Fitting a nanobody to ribonuclease VapC

This site on ribonuclease VapC, from Actinomycetes, poses a problem of mixed chemistry. Its largely helical surface sets nonpolar side chains among acidic and basic ones, so a binder has to cover the greasy patches without stranding charges away from water.

Target sequence: MIVIDSSALVEALAGDAPADELLTSVAENRLHIPHLLDYEFRNAMRSLLLGGRISEARAEGARIVKAGLPFTRHADDLTAGRAWDLRADFNGYDATYVALAEALDRTLVTTDEKIYKVARKYIDVDLSIDRESAVKPMPSASSLSGPTASDPPAGT

Starting nanobody sequence: QVQLQESGGGLVQPGGSLRLSCTASESMSNILIMGWYRQISGKERELVARIVLPGDYTDYSDSVKGRFTITRDNTKNTVYLQMNSLKRGDTAVYYCNAFYVEDDTSSAIWGQGTQVTVSS

A model of the two together, with the target as the first chain:
Amino acid sequence: MIVIDSSALVEALAGDAPADELLTSVAENRLHIPHLLDYEFRNAMRSLLLGGRISEARAEGARIVKAGLPFTRHADDLTAGRAWDLRADFNGYDATYVALAEALDRTLVTTDEKIYKVARKYIDVDLSIDRESAVKPMPSASSLSGPTASDPPAGT
Amino acid sequence: QVQLQESGGGLVQPGGSLRLSCTASESMSNILIMGWYRQISGKERELVARIVLPGDYTDYSDSVKGRFTITRDNTKNTVYLQMNSLKRGDTAVYYCNAFYVEDDTSSAIWGQGTQVTVSS
């Protein structure tokens, strides 16, 4: 059982060369997500496709695979208070994942080094990146949630 | 439980062609992805090609794009890998893989592997 963020799921389903450890985590674990991931993933697929970073076939395939995955989804109201308390360390989107992983006492899987460096103060974090592709990796879904990420802060 | 049966490997000269087959023991309705991985001696196993069965969306590694084609035949529960313009670097054990989803669980299922050897 793991919590996965949108950066890691986007890499697993739409990345060029996702790490084997990441693919194993997605295939062999029950995946716990906030409902937020559904919106971030859709936006990431849109941004990657329109930006020419993935083909239409890869985007459609990734969307279909995600729709078939057996997620356990969690409502925001159960973790919202803790996510708010984390506001000094995380934006509202990232805090949602950290608060969920903390509440479930489970590892957060991410490809975002910024989340890894800070969230490991509170929870176990697995940073699943392909170090050879670090020059120009696919953007994490968390960083793709809005090109002007100062847009809506998560329910502040 | 779904089982995978592979066939079609063998010895071929550079520039030649082979077609690999992978047959699922049950209907592919519970299989979300089928594909081919290969393990070149001394290296980690790598993706070659995959097909997302709903909608038949295909994806290929850069090293095989334009040379290999993955297709499926639902009436035979079979996925094919057509390998053209084979190079010595394509020599590997090729594994069929399926991503199976049932109820609230998922798992990867692997074939036994078939040897492809490209040599002059």

Numbering runs sequentially along each chain and follows no antibody scheme. All structures and outcomes here are computed predictions, and none has been measured. Each step makes replacements in the running best, initially the starting nanobody, and is judged against it.

Problem 1. Should I prioritize P54→K when choosing which binders to make?

Solution. No, predicted binding falls sharply. P54 in the binder's CDR2 loop rests against target I64, and with lysine there is no reliable placement on the target. A flexible, charged side chain may be a poor substitute for a compact nonpolar ring.

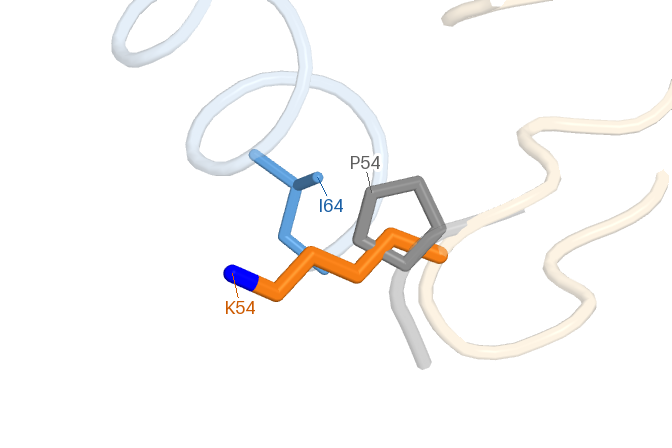
P54→K near target I64, with the old side chain gray, the new one orange and the target blue. Only one of the repeated predictions is pictured each time, with dashes for its possible hydrogen bonds; the text follows the consensus of the predictions, so the two can differ.

Problem 2. What happens to binding in the S107→G variant?

Solution. It is predicted to drop steeply. S107 in CDR3 only grazes target A27, yet the glycine variant has no dependable binding position. So faint a contact does not explain the loss, though glycine may loosen the loop.

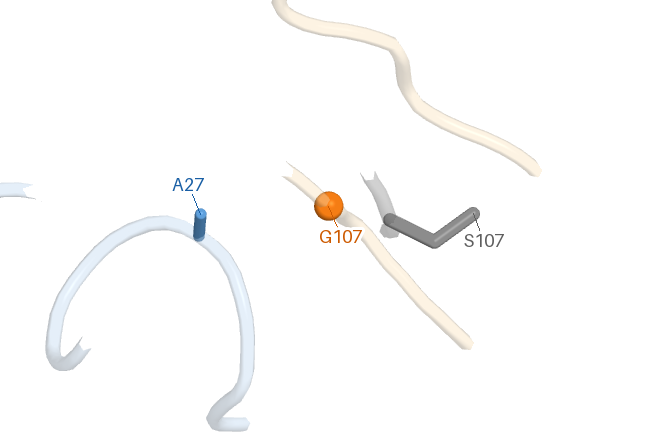
S107→G near target A27.

Problem 3. Is P54→M worth making?

Solution. Probably not; binding is predicted to fall greatly. The ring that meets target I64 is gone, and the binder's placement becomes uncertain. Since nonpolar methionine fares like lysine, proline's shape or rigidity probably matters.

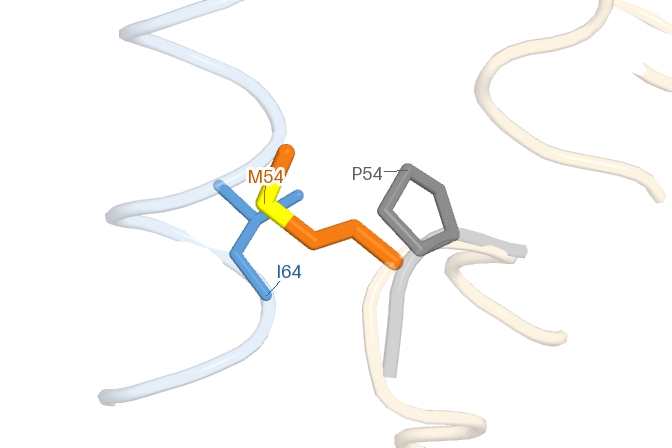
P54→M, laid onto the earlier pose, near target I64.

Problem 4. Does Y57→Q deserve priority?

Solution. No, predicted binding is much weaker. Y57 in CDR2 lies along target A57, E60, G61 and I64, whereas glutamine yields no trustworthy complex. The small alanine and glycine plausibly leave a flat stretch of helix that suits an aromatic ring.

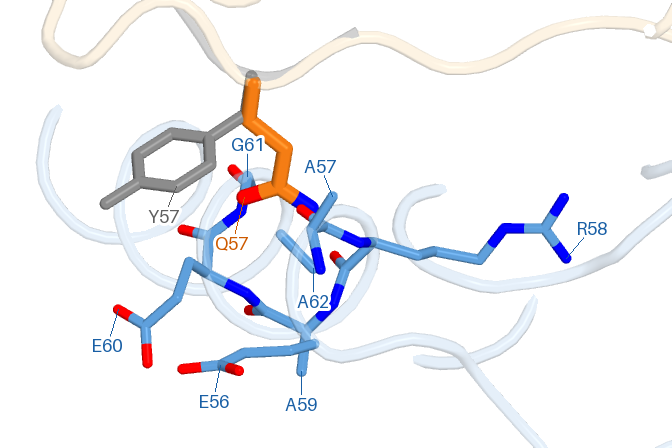
Y57→Q, laid onto the earlier pose, beside target E56 through A62.

Problem 5. What happens to binding with I33→M/M34→V?

Solution. It is predicted to rise greatly, and this becomes the running best. In CDR1, position 33 keeps its contact with target V65, while 34 has no steady partner before or after. Binder L32 gains target L69, binder Y37 and F99 gain target L23, and F99 releases L69. The nonpolar surfaces may fit together better, but neither replacement can be credited alone.

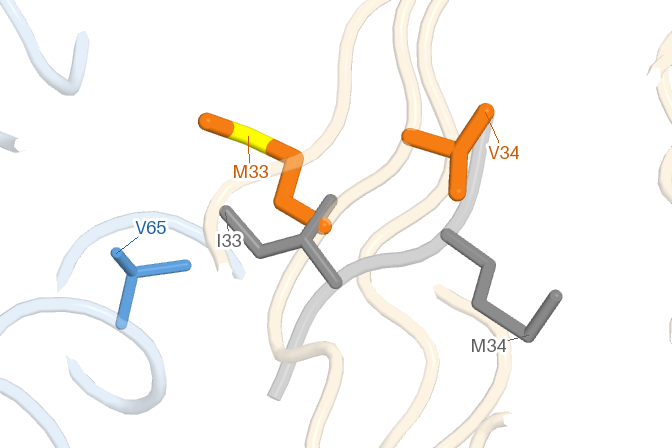
I33→M/M34→V near target V65.

Problem 6. Is Y57→M worth trying?

Solution. Probably not; a large loss of binding is predicted. Methionine still meets target A57 and E60 but gives up tyrosine's contacts with G61 and I64. Binder L32 also loses target L69, and binder E44 nears the like-charged target D130. Being nonpolar is apparently not enough here.

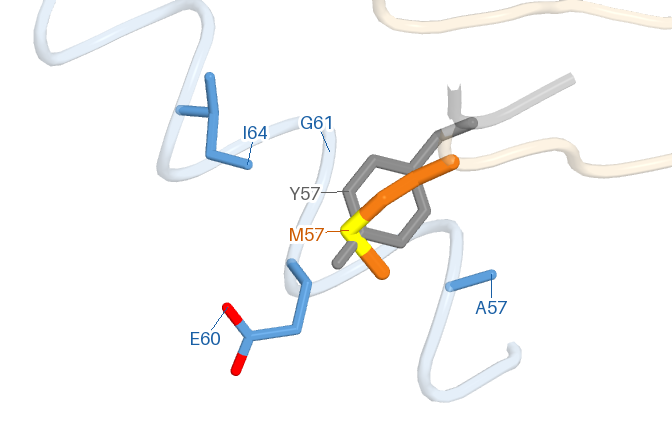
Y57→M beside target A57, E60, G61 and I64.

Problem 7. Should I prioritize V52→L/Y57→G?

Solution. No, modelled binding falls sharply. V52 in CDR2 sits against target G61, I64 and V65, next to the patch under binder Y57, and the variant has no clear binding position. Losing the ring could be enough, so leucine's effect remains unknown.

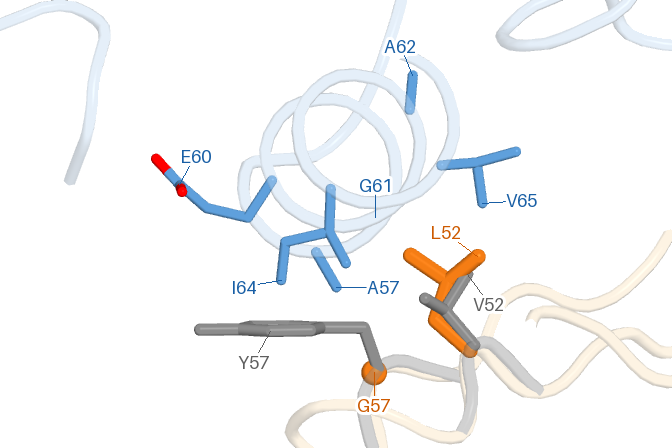
V52→L/Y57→G, laid onto the earlier pose, near target A57, E60, G61, I64 and V65.

Problem 8. How does binding respond to Y57→A?

Solution. It is expected to drop steeply. Alanine holds none of tyrosine's helix contacts, probably because it is too short, and binder L32 loses target V65 and L69. Binder E44 again approaches target D130. New hydrogen bonds, from binder L47 to target D16 through their backbones and from binder D59 to target S55, evidently do not compensate.

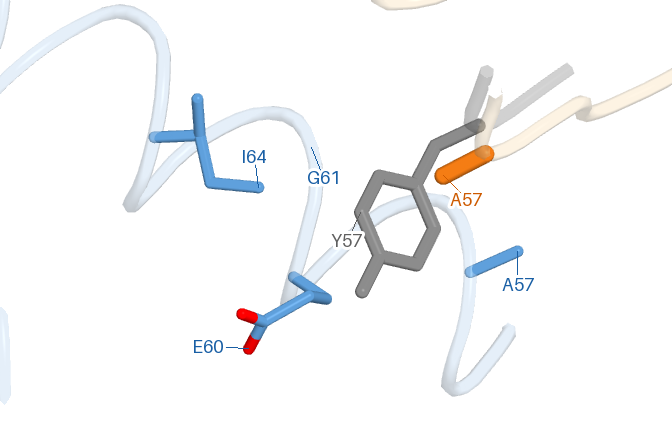
Y57→A beside target A57, E60, G61 and I64.

Problem 9. Is V52→Y/F99→K worth making?

Solution. Probably not; predicted binding is far weaker. Binder V52 meets target G61, I64 and V65, and F99 in CDR3 meets target L23, A27 and V65. The variant cannot be placed reliably. Tyrosine may crowd the helix, or lysine may bury a charge, but this step cannot separate the two.

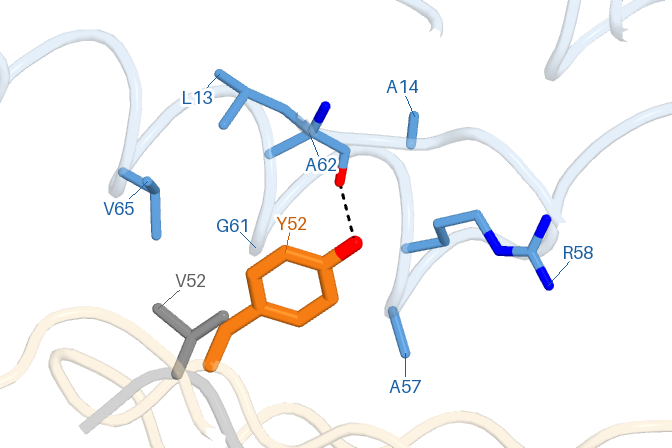
V52→Y near target L13, R58, G61 and V65.

Problem 10. Should M33→W be a priority?

Solution. No, predicted binding falls. Tryptophan keeps methionine's contact with target V65 and also reaches L13 and L23, while binder L32 loses target L69. The bulky ring may strain the surrounding fit, so touching more of the target need not help.

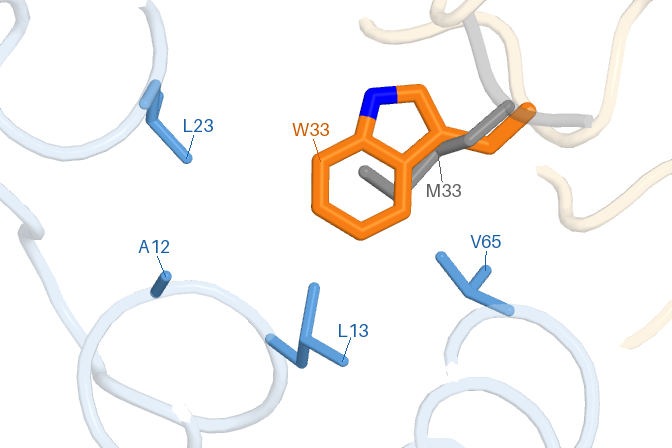
M33→W near target A12, L13, L23 and V65.

Problem 11. What happens to binding in the R50→E variant?

Solution. It is predicted to fall greatly. R50 in CDR2 lies near the like-charged target R58 but donates a hydrogen bond to the backbone of target L13. Glutamate cannot donate that bond and finds no steady partner. The binder shifts, parting its L32, Y37 and R45 from target L69, L23 and D20, respectively. The hydrogen bond seems to outweigh the repulsion.

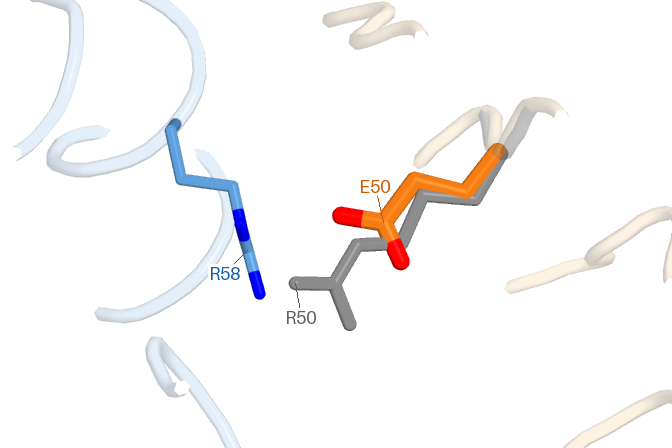
R50→E near target R58, with the old binder laid onto the new pose.

Problem 12. Is A108→P worth trying?

Solution. Probably not; a steep fall in binding is expected. A108 in CDR3 leans on target E28, and with proline the arrangement of the complex is uncertain. Proline restricts the backbone and removes its amide hydrogen, either of which could upset this loop.

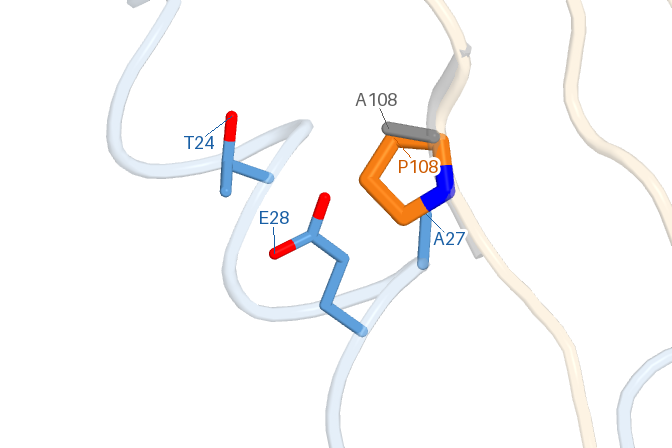
A108→P, laid onto the earlier pose, near target T24, A27 and E28.

Problem 13. Should I prioritize D104→E/T105→D?

Solution. There is no particular reason to; predicted binding is about unchanged, and the running best stays. D104 in CDR3 holds target R30 by a salt bridge and a backbone hydrogen bond, whereas E104 only brushes R30 and P70. Position 105, formerly just skimming target P70, takes over the salt bridge, which may offset the loss.

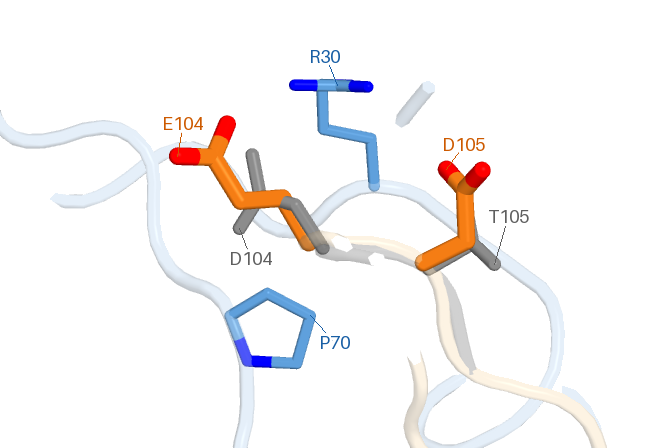
D104→E/T105→D near target R30 and P70.

Problem 14. What does F99→L do to binding?

Solution. Binding is predicted to go up, and the variant becomes the running best. Leucine keeps target A27 and trades L23 and V65 for L69, which binder L32 releases. Binder A108 gains a backbone hydrogen bond to target E28. A smaller nonpolar side chain may let CDR3 settle more comfortably.

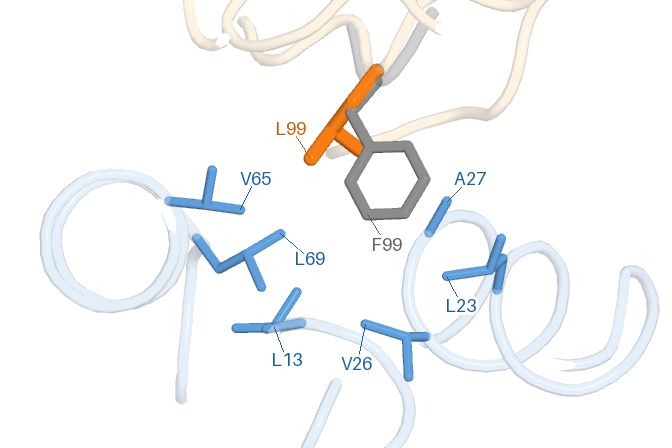
F99→L near target L23, A27, V65 and L69.

Problem 15. Is S106→D worth making?

Solution. Probably not; binding is predicted to fall sharply. S106 in CDR3 hydrogen-bonds to the backbone of target A27 and rests against target P70. Aspartate leaves no convincing complex, plausibly because it puts a negative charge where a backbone carbonyl needs a donor.

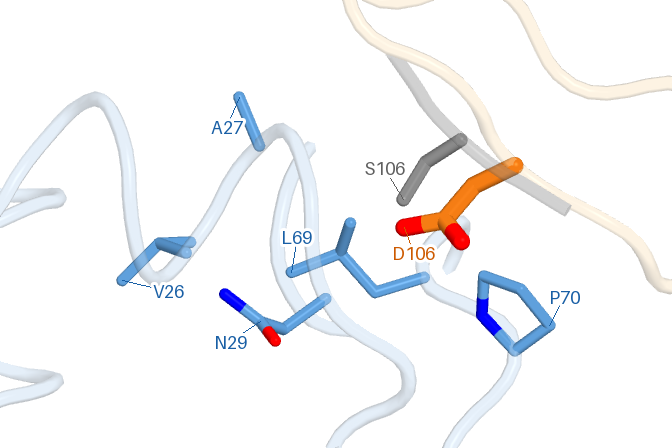
S106→D near target V26, A27, N29, L69 and P70.

Problem 16. Does S107→T deserve priority?

Solution. Not particularly; predicted binding stays about level, and the running best keeps serine. Both residues form a backbone-to-backbone hydrogen bond with target A27, which may be why the extra methyl group matters little. Binder R50 adds a hydrogen bond to the backbone of target A12, without evident benefit.

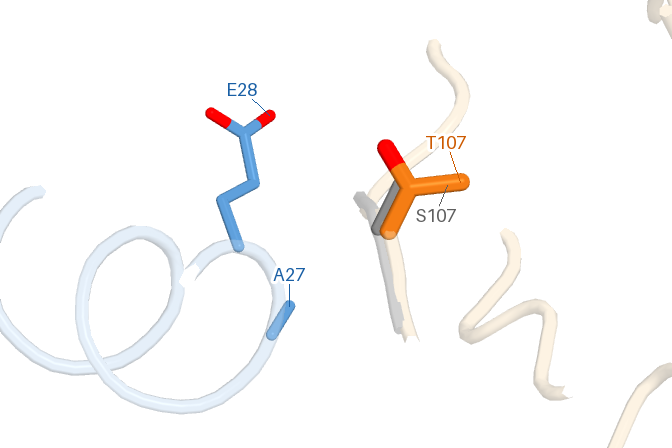
S107→T near target A27 and E28.

Problem 17. What happens to binding with A108→L?

Solution. It is expected to rise, and the replacement joins the running best. Leucine preserves alanine's backbone hydrogen bond to target E28 and reaches target L23, which binder Y37 no longer contacts. The gain probably comes from the two leucines shielding each other from water.

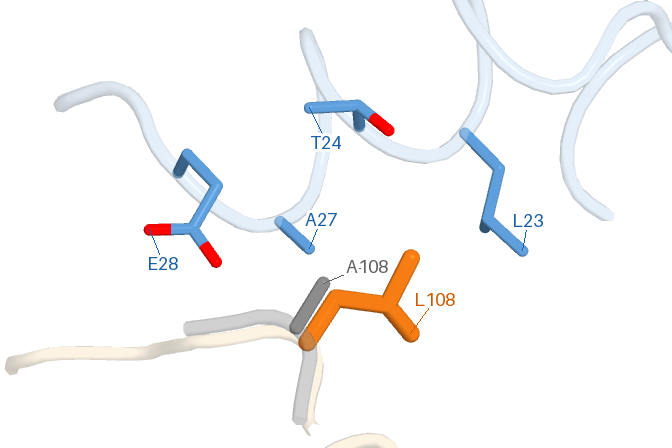
A108→L near target L23, T24, A27 and E28.

Problem 18. Is V101→T worth trying?

Solution. Not for binding; little change is expected, and valine stays. V101 in CDR3 lightly skims target G68, L69 and P70, and threonine skims only G68. Such a marginal position seems to tolerate a polar residue of similar size.

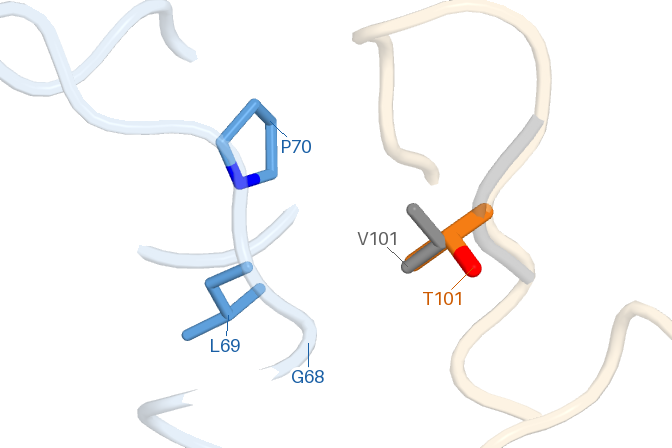
V101→T near target G68, L69 and P70.

The best design overall carries I33→M/M34→V/F99→L/A108→L. It is predicted to bind far better than the starting nanobody, and its interface is modelled with confidence.

Final sequence: QVQLQESGGGLVQPGGSLRLSCTASESMSNILMVGWYRQISGKERELVARIVLPGDYTDYSDSVKGRFTITRDNTKNTVYLQMNSLKRGDTAVYYCNALYVEDDTSSLIWGQGTQVTVSS

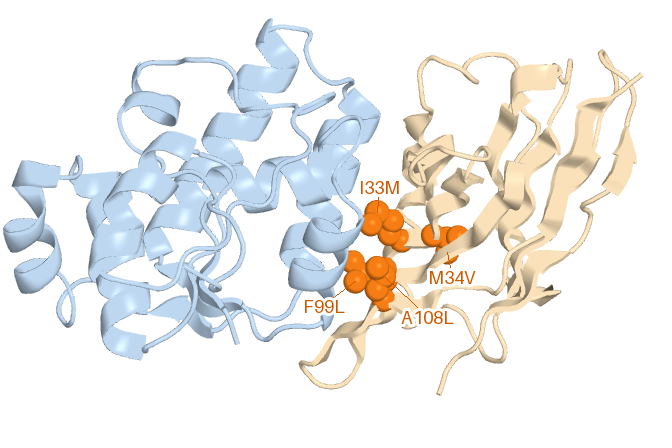
The final complex, with the target pale blue, the binder pale orange and the side chains that differ from the start as orange spheres.

The predictions favor a binder that covers this target's nonpolar patches with closely fitting side chains. Along the target helix from A57 to G68, that means tyrosine at binder position 57 and proline at 54, supported by V52, L32 and M33, the last favored as a pair with V34. Leucine suits binder position 99, against target A27 and L69, and position 108, against target L23.

Around this core, the predictions favor hydrogen-bond donors at binder R50 and S106, facing the target backbone, and an acidic residue at 104 or 105 for target R30. Serine and threonine serve about equally at 107. Salt bridges from binder R45 and D59 to target D20 and R58 complete the modelled interface, though no step tests them directly.

The predictions disfavor acids at binder positions 50 and 106, tryptophan at 33, glycine at 107, proline at 108, the V52→Y/F99→K pair, and every replacement tried for P54 or Y57.